Client: The target is a DUF2493 domain-containing protein from Eubacteriales: MQKKRREKAVKLAIVGSRTMGEEFYELLEKNVPNGVTTILSGGAKGADSLARRVAQERKIPLEEILPNYKIFGKMAPIVRNREIVQKADLVLCLWDGASPGTRNVIALCMELNKPFQLLEPEL

The starting nanobody, numbered sequentially, is: EVQLLESGGGLVQAGDSLRLSCAASGRTFRGRIMGWFRQAPGKEREFVAAIFGGDGSTYYADSVKGRFTISRDNAKNTVYLQMNSLKPEDTAIYYCAAIPLGVIIPPNGPDGNLYWGQGTQVTVSS

Predicted starting complex, target first:
Amino acid sequence: MQKKRREKAVKLAIVGSRTMGEEFYELLEKNVPNGVTTILSGGAKGADSLARRVAQERKIPLEEILPNYKIFGKMAPIVRNREIVQKADLVLCLWDGASPGTRNVIALCMELNKPFQLLEPEL
Amino acid sequence: EVQLLESGGGLVQAGDSLRLSCAASGRTFRGRIMGWFRQAPGKEREFVAAIFGGDGSTYYADSVKGRFTISRDNAKNTVYLQMNSLKPEDTAIYYCAAIPLGVIIPPNGPDGNLYWGQGTQVTVSS
């Protein structure tokens, strides 16, 4: 009799700067590991649009976690970023070296002991 | 390769200040994110502070906000942790860490891709 093993769920957060256009898709896509079962993103432009494309091309379910301004007001993006990091098994950060939102995610990964990978475009 | 060397630890009394230094060597360590972590006996390593190489933005764990200051000197390839108003619960081995590009970084795992120093002991007596 063969033993069946359940596939582990692996949630990959893809986050990054709003300045990350389609020219950075190849950098992002080649760093997405095999075995990802869900992609998490923030639902914005730039890196989040690239996350949407990765999910579409690899046929991986996408969960977009949007800020709840009605409940959290000005803190909504910060609260949303924490939720993304908490839910993820791994965080890919596509960062332009400047954007404060992506810095916040990197800091949260360190604070919450969440594995992450930092991708910076050349030039 | 990057090598990190922490210094400046010691035995102090509660309320004292102490400054830790982390000298980095190696050719790939520029414009990167540096951090301090600490490990108290019987506990996992925990995040203390980080500094981002681009604009110098800093982040702190809640337990040290307002008391600790992270800074860096790019000319010396050195990161500092100024620790003021020390408490007995700050007693730990303090580790400097570097965050490389393109590798997975498990901040608290033994198999992490963070480059860690040897650590420097800070002991705060009451």

Consultant: All structures and binding changes here are computational predictions, not observations.

Client: What does A50W do to the nanobody?

Consultant: Predicted affinity falls sharply. Ala50, in CDR2, rests against Met110 on a target helix, and with tryptophan the complex cannot be placed reliably. The large ring probably lacks room there.

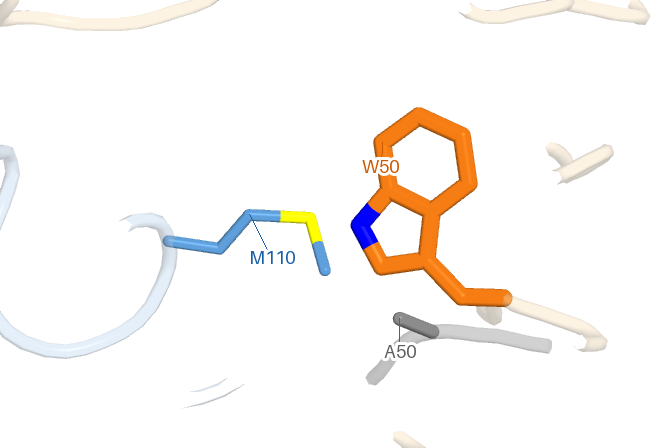
A50W beside target Met110, with the old side chain gray, the new one orange and the target blue. Throughout, dashed lines are the polar contacts of just the one model drawn; the description keeps to bonds found in a majority of the models.

Client: How does G102Y fare in CDR3?

Consultant: It is strongly disfavored by the calculation. The backbone of Gly102 hydrogen-bonds to target Gln117 and to the backbone of Leu118, along a strand. The mutant has no dependable binding geometry, which suggests that this close approach needs glycine's small size or flexibility.

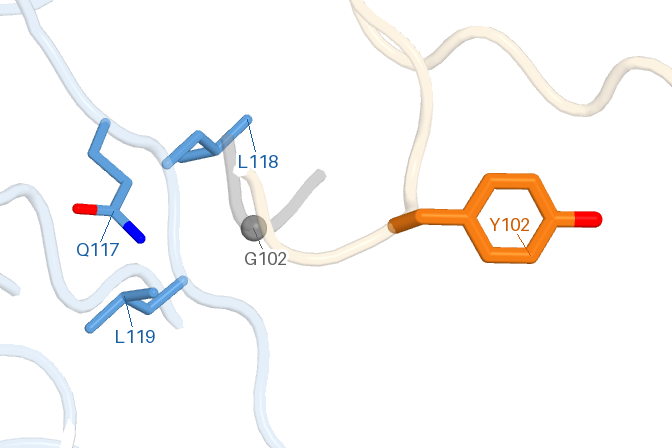
G102Y laid onto the earlier design's pose, near target Gln117, Leu118 and Leu119.

Client: And G102Y+I105Y+P106L?

Consultant: The predicted effect is strongly negative, with no settled pose. Ile105 originally touches target Phe116 and shares a backbone hydrogen bond with it, while Pro106 has no steady partner. Since G102Y is damaging alone, this says little about the other replacements.

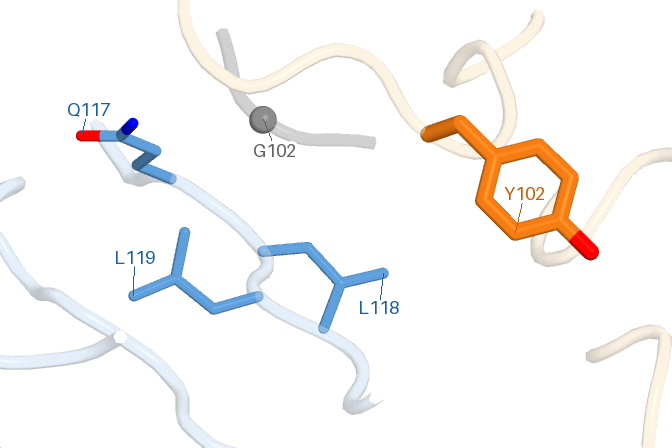
G102Y from this mutant, laid onto the earlier design's pose near target Gln117, Leu118 and Leu119.

Client: What about I99V+V103K+N108G, all in CDR3?

Consultant: Predicted affinity is essentially unchanged. Val99 retains isoleucine's contacts with target Met110 and Phe116 and adds Leu118. Lys103 makes a backbone hydrogen bond to target Gln117, which valine only grazed. However, Gly108 loses the bond to target Asn113, and binder Ile105 loses its bond to Phe116. Gains and losses may cancel, and the starting design remains the running best.

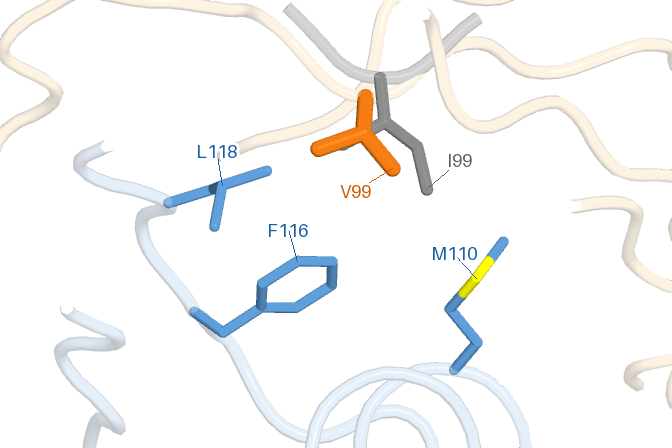
I99V with target Met110, Phe116 and Leu118.

Client: What happens with F52Y+L101I+P107I?

Consultant: The modelled interface deteriorates badly, leaving no trustworthy pose. Phe52 in CDR2 originally lies against target Trp95, Arg103 and Ile106. In CDR3, Leu101 meets target Leu118 and Glu120, and Pro107 covers Asn113, Lys114 and Pro115. Added polarity, altered branching or lost proline rigidity could each contribute.

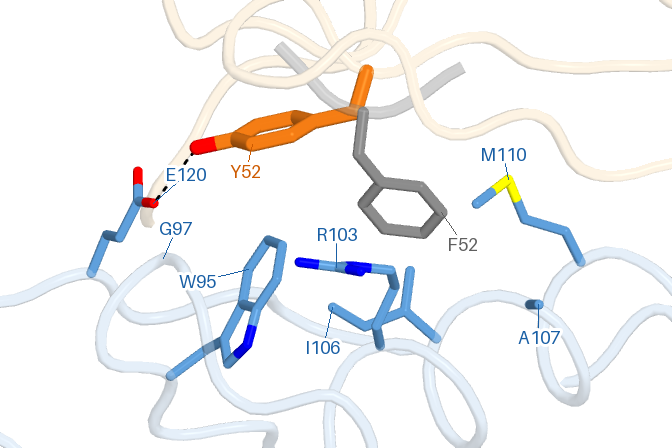
F52Y amid target residues including Trp95, Arg103 and Ile106.

Client: What does A50Q give?

Consultant: A large fall in predicted affinity. Alanine's contact with target Met110 gives way to an uncertain binding arrangement. Glutamine is slimmer and more polar than tryptophan, yet both are disfavored, so I infer that this position needs a small side chain.

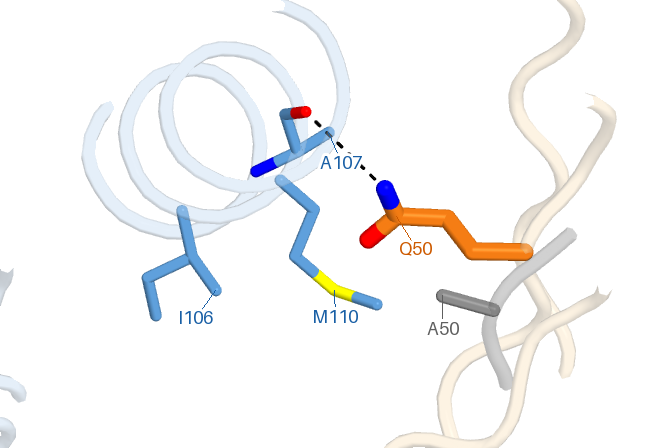
A50Q near target Ile106, Ala107 and Met110.

Client: And G109D in CDR3?

Consultant: Predicted affinity rises substantially, making this the running best. Neither glycine nor aspartate touches the target steadily, although nearby binder Pro107 now reaches target Met110. Aspartate may help shape the loop, but the contacts do not really explain so large a gain.

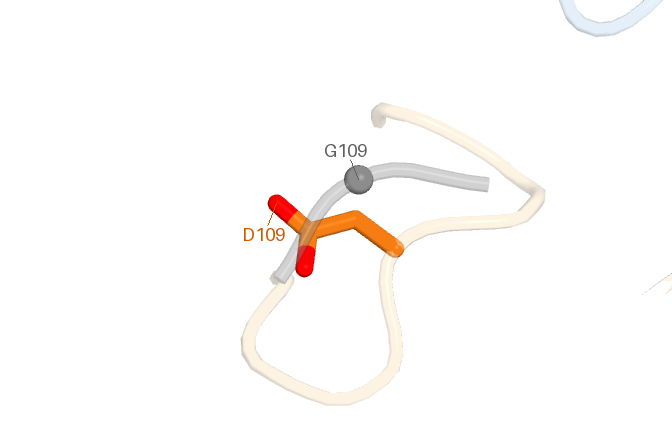
G109D, with no target residue close enough to be drawn.

Client: What if we add I99D+L101R+G102N?

Consultant: That mutant is heavily disfavored by the calculation, and its placement is unresolved. Ile99 and Leu101 supply nonpolar contact around target Met110, Phe116 and Leu118, a patch likely to suit charges poorly. Asparagine also displaces the glycine that bonds to the target strand. Their separate effects are unknown.

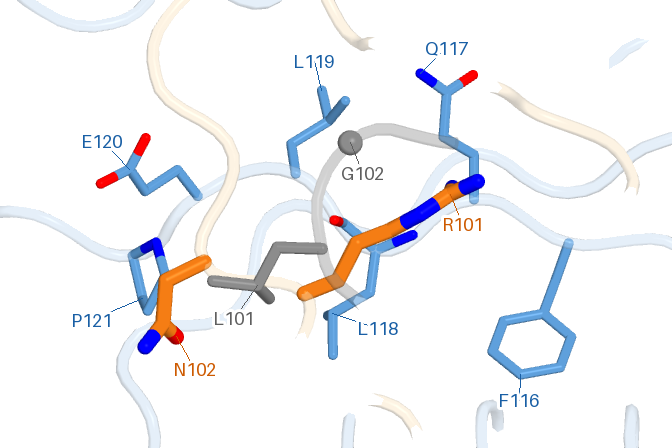
L101R and G102N laid onto the earlier design's pose, along target residues Phe116 to Pro121.

Client: How does L101Y do on the running best?

Consultant: The modelled interface improves, and Tyr101 is carried forward with Asp109. Tyrosine keeps leucine's contacts with target Leu118 and Glu120 and extends to Leu119, while binder Ile99 gains contact with Leu118. The ring plausibly covers this stretch more fully.

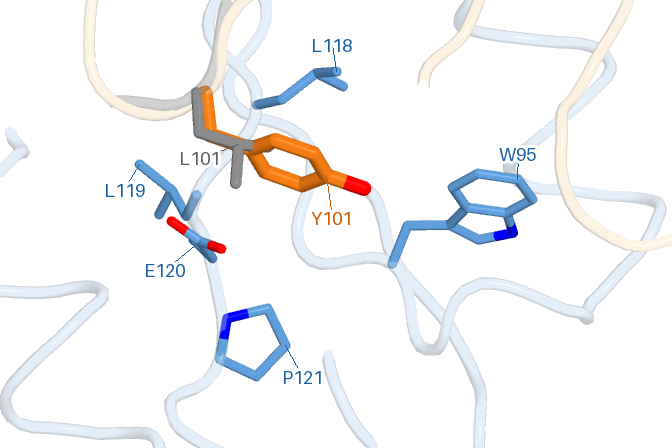
L101Y with target Trp95 and residues Leu118 to Pro121.

Client: And S57I in CDR2?

Consultant: The predicted effect is neutral, so the running best stands. Ser57 touches target Arg103 and hydrogen-bonds to it, whereas isoleucine keeps only the contact. That bond appears dispensable, perhaps because binder Asp55 already forms a salt bridge with the arginine.

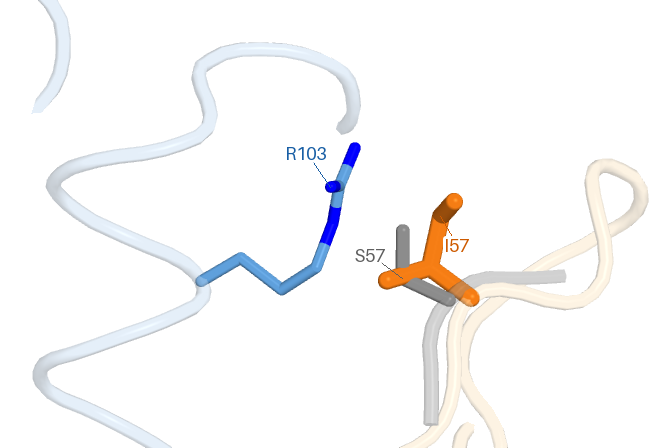
S57I beside target Arg103.

Client: What comes of R32P+P106R+N108S?

Consultant: The calculation favors it, and all three replacements enter the running best. In CDR1, Pro32 reaches target Leu118, where arginine had no steady contact. Arg106 lies against target Pro115, which proline only brushed. Ser108 preserves the backbone hydrogen bond to target Asn113 and adds a side-chain bond.

Elsewhere, binder Ile33 shifts from target Ile106 to Met110, and binder Tyr59 leaves Arg103 and Asn104 to hydrogen-bond with Glu111. No single replacement can be given the credit.

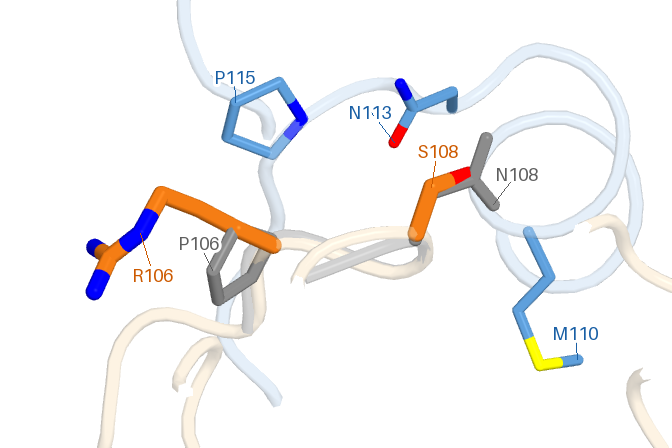
N108S and P106R with target Met110, Asn113 and Pro115.

Client: What about I33D+I104F+S108T?

Consultant: Predicted affinity drops steeply. Phe104 expands on isoleucine's contacts with target Leu90 and Gln117, reaching Pro33, Leu92 and Phe116, and Thr108 keeps serine's bonds. But binder Asp33 loses target Met110, and binder Tyr59 loses Glu111. A charge replacing nonpolar contact is a plausible cause, though it is not isolated. More contacts at one position do not guarantee a better prediction.

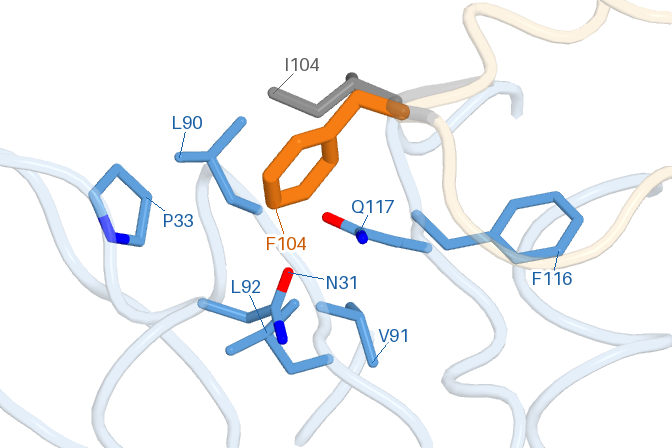
I104F among target residues including Pro33, Leu90, Leu92, Phe116 and Gln117.

Client: How does F52H+D55E+Y101W compare?

Consultant: Its predicted effect is markedly negative, so the running best stays. His52 hydrogen-bonds to the backbone of target Gly97 but gives up phenylalanine's contacts with Ile106 and Ala107. Glu55 preserves the salt bridge to target Arg103, and Trp101 adds target Trp95 to tyrosine's partners. Binder Tyr59 again loses Glu111. The new polar bond may be poor compensation for reduced contact with the helix.

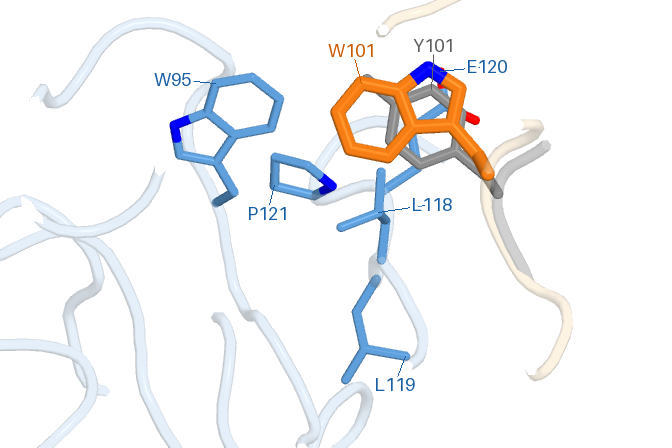
Y101W with target Trp95 and residues Leu118 to Pro121.

Client: And S57V+Y101M+I105E?

Consultant: The modelled interface deteriorates considerably. Val57 loses the hydrogen bond to target Arg103, a loss tolerated with isoleucine. Met101 trades target Leu119 for Trp95. Glu105 loses both the side-chain contact and the backbone bond with target Phe116, while binder Gly102 lets go of Gln117 and binder Tyr59 of Glu111. I suspect that CDR3 loosens from the strand, with glutamate ill-suited to the aromatic surface.

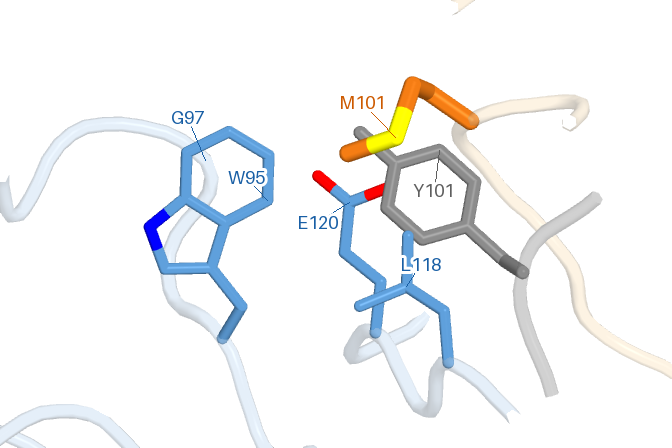
Y101M near target Trp95, Gly97, Leu118 and Glu120, with the old binder laid onto the new pose.

Client: What does I33V+F52Y+S57D do?

Consultant: Predicted affinity falls, and the mutant is not kept. Asp57 turns serine's hydrogen bond with target Arg103 into a salt bridge, and Tyr52 bonds to that arginine's backbone. However, Tyr52 loses target Ile106 and Ala107, and the shorter Val33 hardly reaches Met110. Thinner nonpolar coverage of the helix may outweigh the polar gains.

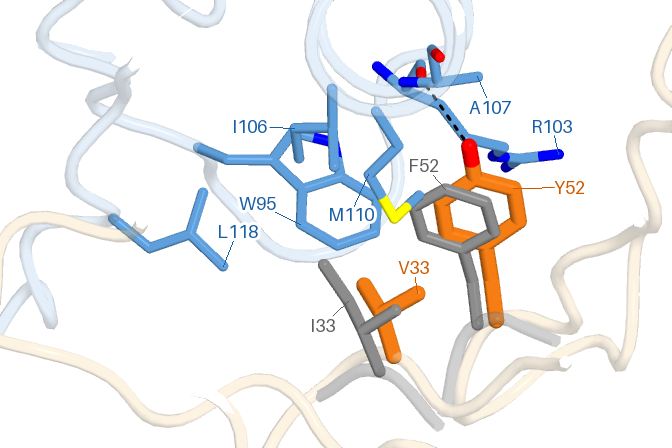
F52Y and I33V with target residues including Trp95, Arg103, Ile106, Ala107 and Met110.

Client: Which design is best overall?

Consultant: The one carrying R32P+L101Y+P106R+N108S+G109D, with a confidently modelled interface and predicted affinity far above the start: EVQLLESGGGLVQAGDSLRLSCAASGRTFRGPIMGWFRQAPGKEREFVAAIFGGDGSTYYADSVKGRFTISRDNAKNTVYLQMNSLKPEDTAIYYCAAIPYGVIIRPSDPDGNLYWGQGTQVTVSS

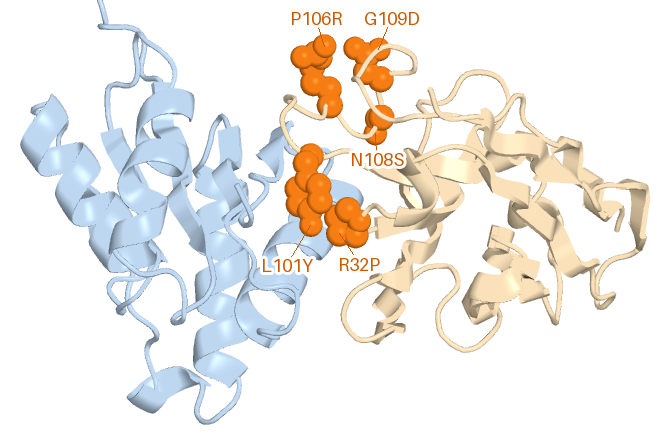
The final complex, with the target pale blue, the binder pale orange and side chains that differ from the start as orange spheres.

Client: So what does this target want from a binder?

Consultant: The predictions favor nonpolar coverage of its helix from Ile106 to Met110, supplied by binder Ile33, Phe47, Phe52 and Ile99, with a small alanine at position 50. Around that patch, binder Asp55 pairs with target Arg103 and Tyr59 bonds to Glu111, while position 57 accepts serine or isoleucine.

Along the target strand, they favor backbone hydrogen bonds from binder Gly102 and Ile105, with Tyr101 covering target Leu118 to Glu120. Binder Asp109 helps without steady contact, and Pro32, Arg106 and Ser108 are supported as a group.

The clearest things to avoid are larger side chains at binder position 50 and tyrosine at 102. Charges at 33, 99, 101 or 105, and more polar rings at 52, also look unfavorable, though that evidence comes only from combined replacements.